A site that mixes a cluster of basic side chains with scattered carboxylates and exposed hydrophobic residues asks a binder to do two things at once: cover the nonpolar surface, and replace the water it strips from nearby charges. The site here lies on the peptidase propeptide and YPEB domain-containing protein from Thorsellia, and the binder is an antibody Fv. Every structure and effect described is computed, and none is measured.

Target: MKTQFFPMLLVASLSILLPNTEVFAKKSEQEMVRDAVRRGEILPLKQILELVNAEFDGDIIEIELDEDDDEWVYEIKVLTPQNRILEIEIDARKGRILDVDHK

Starting Fv: VH: QVQLQESGPGLVKPSETLSLTCSISGVSVSSYTWSWIRQSPGKGLEWIGYIDRSGYTIYNPSLKSRLTISVDTSKNQFSLKITSVTAADTAVYYCASEDEETDYAFDYWGQGTPVTVSS VL: EIVLTQSPATLSVSPGGRASLSCRASQSVLNFLSWYQQKPGQAPRLVIYGASNRATDISPRFSGSRSGTDFNLTISRMQSGDFAVYFCQQNLGLTYTFGQGTKLEIK

Predicted structure:
Amino acid sequence: MKTQFFPMLLVASLSILLPNTEVFAKKSEQEMVRDAVRRGEILPLKQILELVNAEFDGDIIEIELDEDDDEWVYEIKVLTPQNRILEIEIDARKGRILDVDHK
Amino acid sequence: QVQLQESGPGLVKPSETLSLTCSISGVSVSSYTWSWIRQSPGKGLEWIGYIDRSGYTIYNPSLKSRLTISVDTSKNQFSLKITSVTAADTAVYYCASEDEETDYAFDYWGQGTPVTVSS
Amino acid sequence: EIVLTQSPATLSVSPGGRASLSCRASQSVLNFLSWYQQKPGQAPRLVIYGASNRATDISPRFSGSRSGTDFNLTISRMQSGDFAVYFCQQNLGLTYTFGQGTKLEIK
């Protein structure tokens, strides 16, 4: 069965005419992060990097900030002098280590 | 009810290792984060370090090179070792619990155990 | 290192009076500041956490507040059990520090 979208296509042409409006209505992830830092809800990246460098030996090779249900978590990878990767999760609000994975 | 009790020798000679144990009752030692804190007339209260539920340790940077905190789950205890002690390590030593409900403030404390470093 | 400076070192208050204890952080600790009460021969006891939240079983006569890096503990209608040494403590990030204490004594 080919569901002909022709009736909805007349209404759907009106729907297609609106896609750009939704893109402009949403905040970028970078804007949300900057706003959270300005409000003091999360620590600035520089401060998180200082915590990691003080606690762990090696080079930071990856940094991600993940937001889930208004909780921000920094996910950081450190290349150790032994050429291994540590995967570290840090609570962005308080700067507490949540997890350290040695692989 | 969570209860903590410190134990260990009250007198330690300079350059030797201070070893303390905190016995936990009412909960598993694997359930919370646990800290060591000490108190001396010269420096007041000083946080030493903690061990979290996964066994990860964070130490006070001023003491880090001399510290070990560890857990013994079979005895429901965690412990503190400080190597190469001096008179500056003379203090009353406390163990304490931390939990996320109080943003990791020190909720429950042991009664404290005095340690003197002297010849 | 974040330094916590408490003032005054000693505060004398009459029973039934009101006490205000100050703790100033050398840099921002956000709301990650706690207050502890210590009576002679006893371990410290948590009074306030998160700058203003009372710990379990703490009387509403105790309140905490923050203005920037300045923190206050206020005790109204002072009772005999409130005369003790009070310490502030910060736990922002990975490492923790304490203030030097304020002795609250009977006038």

HC and LC mark heavy- and light-chain residues, numbered sequentially along each chain. Residues without a prefix belong to the target.

The first step is HC p.Tyr104Arg, in CDR-H3, where the tyrosine lies against Lys94 and Arg96. The variant is expected to be a much weaker binder than its parent, the best design so far, and is dropped. No reliable pose emerges, so its contacts are unknown, but a positive charge between basic side chains is probably repelled.

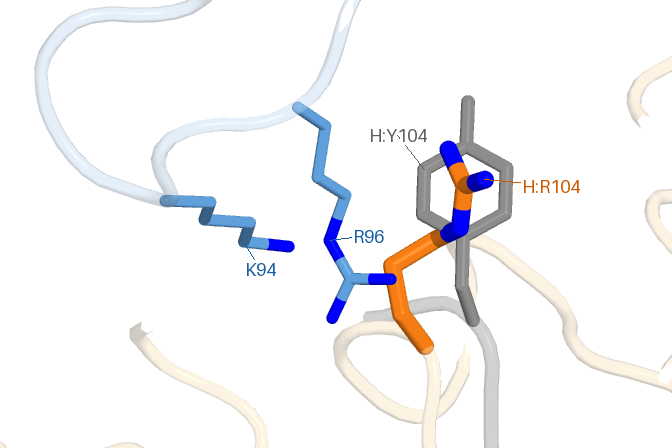
HC p.Tyr104Arg beside Lys94 and Arg96, with the old side chain in gray, the new one in orange and target residues in blue. Only one of the repeated predictions is pictured each time, with dashes for its possible hydrogen bonds; the text counts only contacts that most of the models share.

Step 2 is HC p.Ser54Lys + LC p.Asn91Gly. The CDR-H2 serine has no lasting target contact, while the CDR-L3 asparagine makes a backbone hydrogen bond with Lys94. The predicted effect is positive, and both changes are carried forward. HC Lys54 reaches Asp99 and forms a salt bridge, LC Gly91 keeps the backbone bond, and HC Thr33 loses its hydrogen bond to Arg96. The new charge pair is a plausible cause, though this step cannot separate the changes.

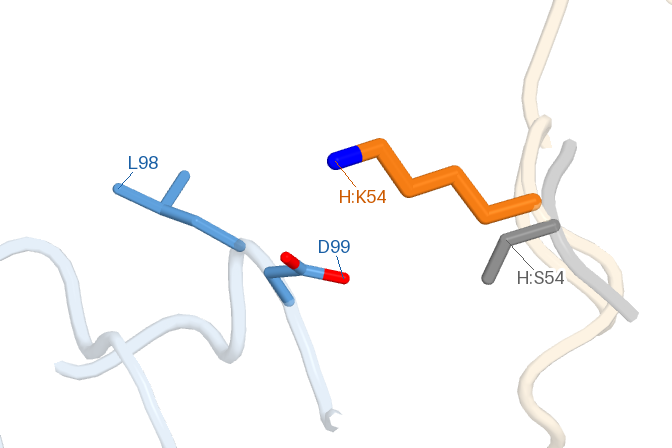
HC p.Ser54Lys with Leu98 and Asp99.

Step 3 alters CDR-H2 with HC p.Tyr56Ile + HC p.Ile58Val. The tyrosine hydrogen-bonds to Glu55 and covers Phe56, Ile97 and Val100, and HC Ile58 rests on Glu55. This design is expected to be a weaker binder, so the parent stays. HC Ile56 meets Ile97 and Asp99, HC Val58 only grazes the target, and the HC Lys54 salt bridge disappears. The smaller side chains probably cover this patch less well.

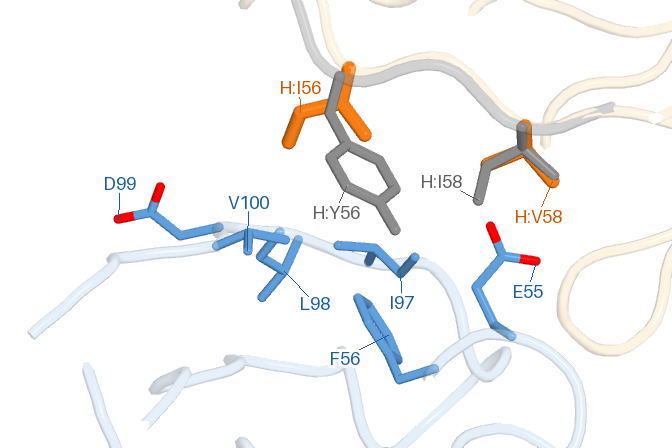
HC p.Tyr56Ile + HC p.Ile58Val near Glu55, Phe56, Ile97, Asp99 and Val100.

Step 4, HC p.Tyr56Trp + LC p.Gly91Ser, replaces the same tyrosine and the glycine bonded to Lys94. The predicted effect is strongly negative, and neither change is kept. Tryptophan still covers the hydrophobic patch but lacks the bond to Glu55. Serine retains the backbone bond, and HC Thr33 regains Arg96. Either the missing hydroxyl or the added bulk could be responsible.

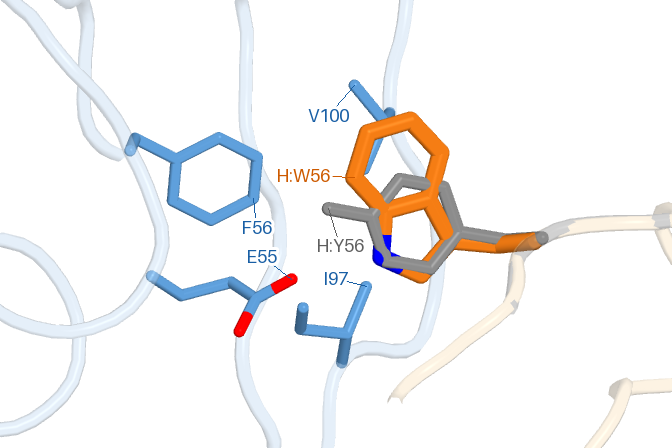
HC p.Tyr56Trp with Glu55, Phe56, Ile97 and Val100.

In step 5, LC p.Phe32Leu + LC p.Gly93Phe replaces a CDR-L1 ring lying on Arg93 and Lys94 and a CDR-L3 glycine bonded backbone to backbone with Lys94. The result is expected to be a far weaker binder and is set aside. The Fv docks differently, with LC Leu32 on Lys94 and Arg96, and LC Phe93 against Leu51, Glu55 and Ile97. The original pose may have no room for a ring in place of the glycine.

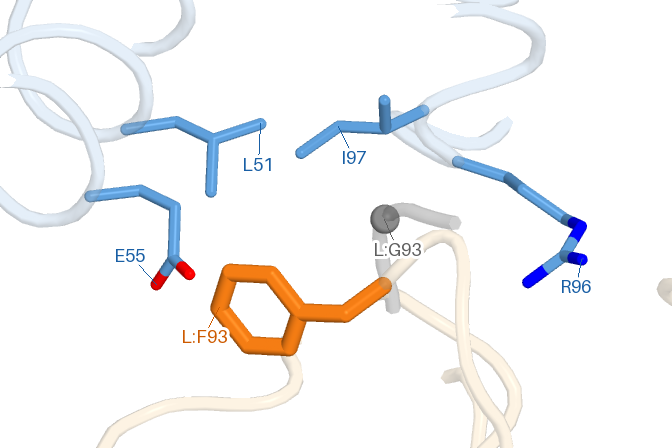
LC p.Gly93Phe near Leu51, Glu55, Arg96 and Ile97, with the parent laid onto the new pose.

Step 6 is LC p.Tyr96Glu, at a CDR-L3 tyrosine that hydrogen-bonds to Arg96. Its predicted effect is large and negative, so the tyrosine stays. Glutamate forms a salt bridge with Arg96, but LC Gly91 loses its bond to Lys94. Since Arg96 already pairs with HC Glu98, another carboxylate may cost more in lost solvation and repulsion than it returns.

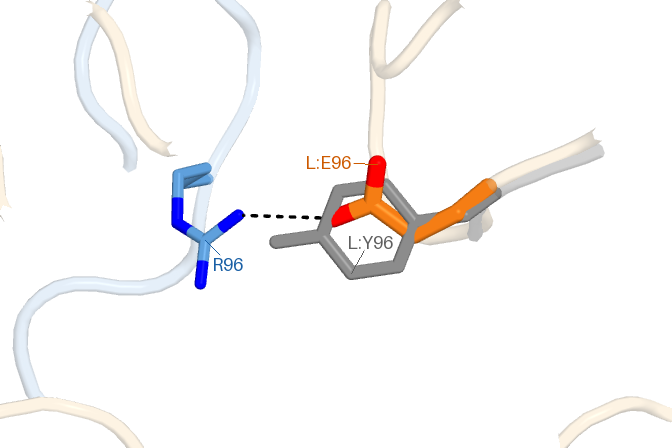
LC p.Tyr96Glu next to Arg96.

Step 7 is HC p.Asp103Gln + LC p.Gly93Trp. The CDR-H3 aspartate forms a salt bridge with Arg93, and both old residues make backbone hydrogen bonds with Lys94. The variant is expected to be a much weaker binder and is discarded. It cannot be placed on the target with confidence. Loss of the charge pair and crowding by tryptophan are both plausible causes.

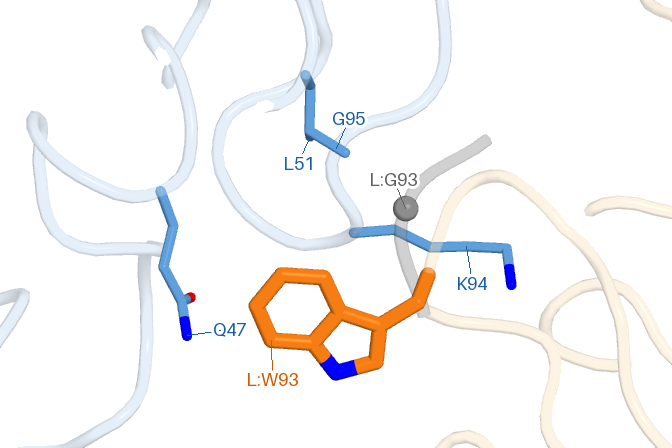
LC p.Gly93Trp near Gln47, Leu51, Lys94 and Gly95, with the variant laid onto the parent's pose.

Step 8, HC p.Tyr104Thr, swaps the ring on Lys94 and Arg96 for a short polar side chain. With a strongly negative predicted effect, it leaves the parent in place. Threonine hardly reaches either residue, and the LC Gly91 bond is lost, although HC Tyr50 and LC Leu94 gain contacts with Arg96. As threonine is neutral, the ring's broad surface seems to matter in its own right.

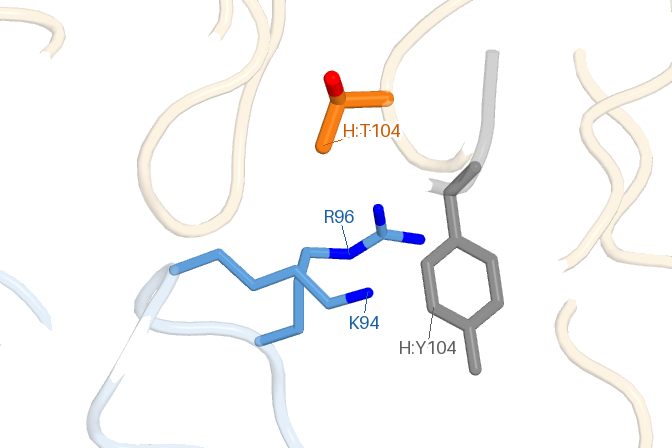
HC p.Tyr104Thr with Lys94 and Arg96.

Step 9 is LC p.Leu30Asn, in CDR-L1, where leucine just brushes Gly40, Leu43 and Arg93. This design is expected to be a stronger binder and becomes the parent. Asparagine touches the same residues just as lightly, and the bond from HC Thr33 to Arg96 returns. The local contacts do not explain the gain, though a polar residue may suit this rim position.

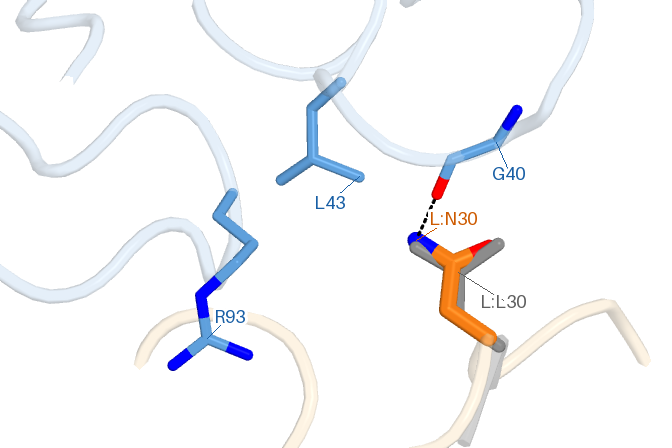
LC p.Leu30Asn near Gly40, Leu43 and Arg93.

Step 10, HC p.Tyr56Phe + LC p.Phe32Ile, removes the hydroxyl bonded to Glu55 and the ring over Arg93 and Lys94. The predicted effect is markedly negative, and the pair is dropped. HC Phe56 keeps the hydrophobic packing without the hydrogen bond, LC Ile32 reaches only Lys94, and the LC Gly91 bond goes. Any of these losses could contribute.

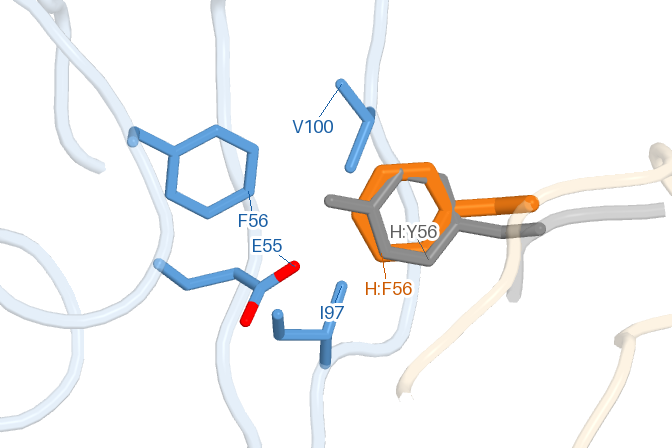
HC p.Tyr56Phe among Glu55, Phe56, Ile97 and Val100.

Step 11, HC p.Tyr104Leu, puts an aliphatic side chain where tyrosine spans Lys94 and Arg96. The variant is expected to be a weaker binder and is not kept. Leucine holds Lys94 alone. HC Tyr50 gains a hydrogen bond to Arg96, while HC Thr33 and LC Gly91 lose their bonds to the target. The penalty is milder than with arginine or threonine, suggesting that nonpolar bulk does part of the ring's job.

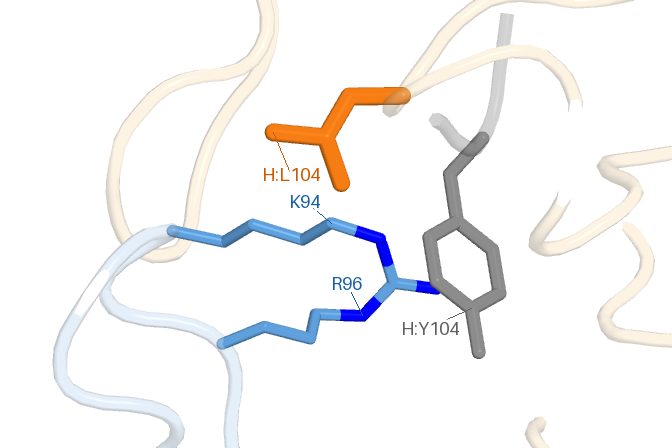
HC p.Tyr104Leu beside Lys94 and Arg96.

Step 12 is HC p.Asp103Gly + LC p.Phe32Tyr, at residues that each contact Arg93 and Lys94. Here the predicted effect is negative, and the parent stands. LC Tyr32 packs as phenylalanine does, and LC Gly93 gains a backbone bond to Lys94, but HC Gly103 merely skims that lysine. The lost Arg93 salt bridge may be the cost, although neither change is tested alone.

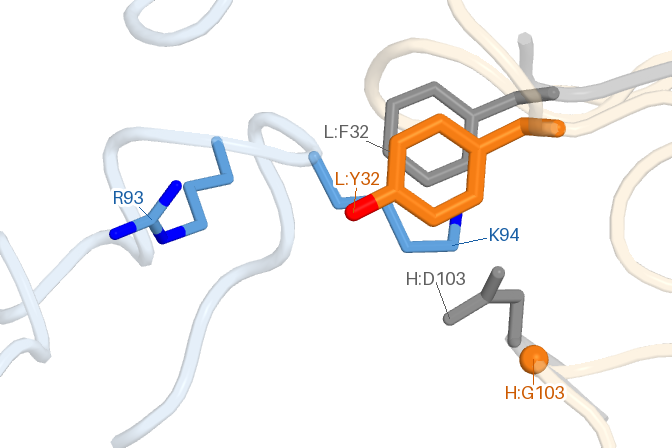
HC p.Asp103Gly + LC p.Phe32Tyr with Arg93 and Lys94.

Step 13, HC p.Tyr56Arg, replaces only the tyrosine that links Glu55 with Phe56, Ile97 and Val100. The design is expected to be a far weaker binder and is set aside. Arginine forms no salt bridge with the nearby acids and only grazes the strand from Ile97 to Val100, while HC Thr33 lets go of Arg96. A flexible, charged chain appears to be a poor cover for this patch.

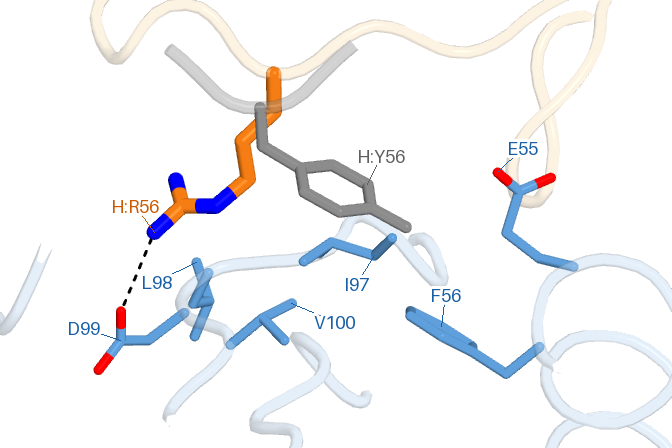
HC p.Tyr56Arg near Glu55, Phe56 and Ile97 through Val100.

Step 14, HC p.Lys54Ser, restores the starting residue where lysine pairs with Asp99. The predicted effect is negative, so lysine is retained. Serine again finds no steady partner. This isolates a change from step 2 and supports the inference that the salt bridge helps.

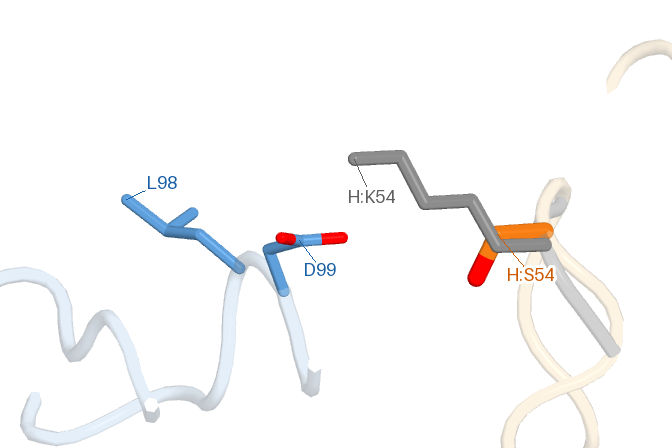
HC p.Lys54Ser beside Leu98 and Asp99.

Step 15 is LC p.Gly91Asp, at the glycine with a backbone bond to Lys94. Predicted binding is essentially unchanged, and the parent keeps its glycine. Both LC Asp91 and HC Asp103 now form salt bridges with Lys94, but HC Tyr104 comes off that lysine and HC Thr33 loses Arg96. Gains and losses seem to cancel.

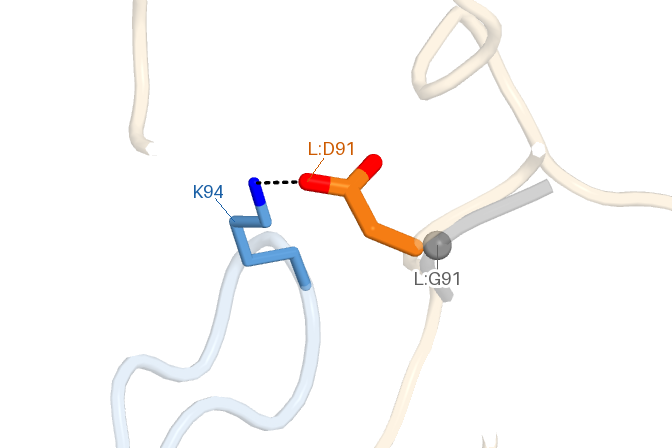
LC p.Gly91Asp next to Lys94.

Step 16 is HC p.Tyr56Ser + LC p.Leu94Ala. The tyrosine contacts Glu55, Phe56, Ile97 and Val100, and the CDR-L3 leucine sits on Leu51, Glu55 and Ile97. The predicted effect is heavily negative, and both changes are dropped. Serine scarcely reaches Val100, alanine keeps only Leu51, and the HC Thr33 bond is lost. Shortening both probably uncovers the hydrophobic surface around Ile97.

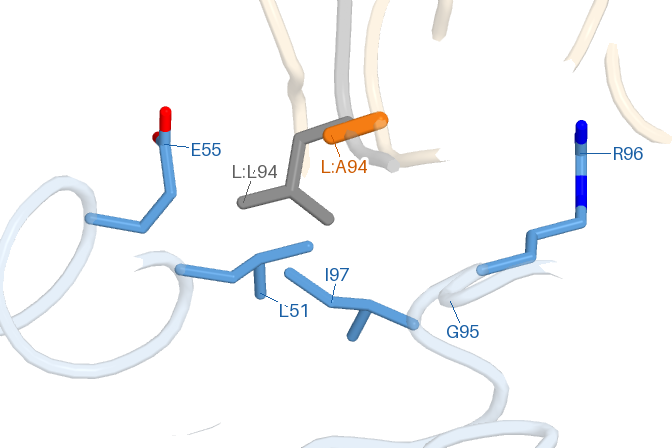
LC p.Leu94Ala with Leu51, Glu55, Gly95, Arg96 and Ile97.

The best design overall carries HC p.Ser54Lys + LC p.Leu30Asn + LC p.Asn91Gly. It is expected to be a much stronger binder than the starting Fv, and its interface is modelled with moderate confidence.

Final Fv: VH: QVQLQESGPGLVKPSETLSLTCSISGVSVSSYTWSWIRQSPGKGLEWIGYIDRKGYTIYNPSLKSRLTISVDTSKNQFSLKITSVTAADTAVYYCASEDEETDYAFDYWGQGTPVTVSS VL: EIVLTQSPATLSVSPGGRASLSCRASQSVNNFLSWYQQKPGQAPRLVIYGASNRATDISPRFSGSRSGTDFNLTISRMQSGDFAVYFCQQGLGLTYTFGQGTKLEIK

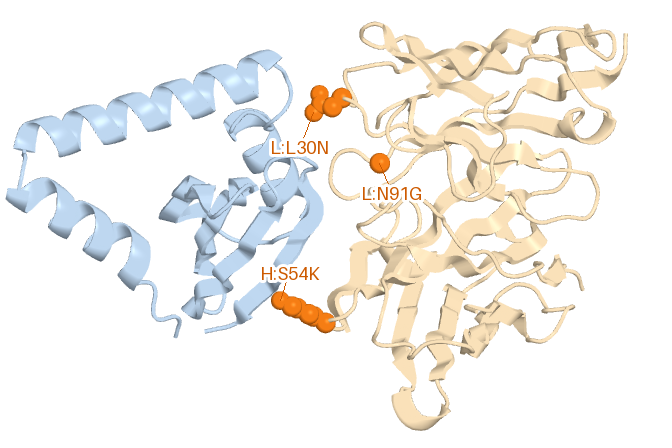
The whole final complex, with the target in pale blue, the binder in pale orange and side chains that differ from the start as orange spheres.

The predictions favor a binder that meets Arg93, Lys94 and Arg96 with aromatic rings and well-placed acids. Single changes support tyrosine at HC 104 and LC 96. HC Asp103, a ring at LC 32 and glycine at LC 93 are supported only by paired changes, and HC Glu98 pairs with Arg96 but is untested. Around Ile97, the predictions favor HC Tyr56, which covers nonpolar surface while bonding to Glu55, probably helped by LC Leu94. At the edges they favor lysine at HC 54, opposite Asp99, and asparagine over leucine at LC 30. They argue against shrinking the interface rings, replacing them with charged side chains and, less certainly, adding bulk at LC 93. An extra salt bridge brings no predicted gain when it costs an existing tyrosine contact.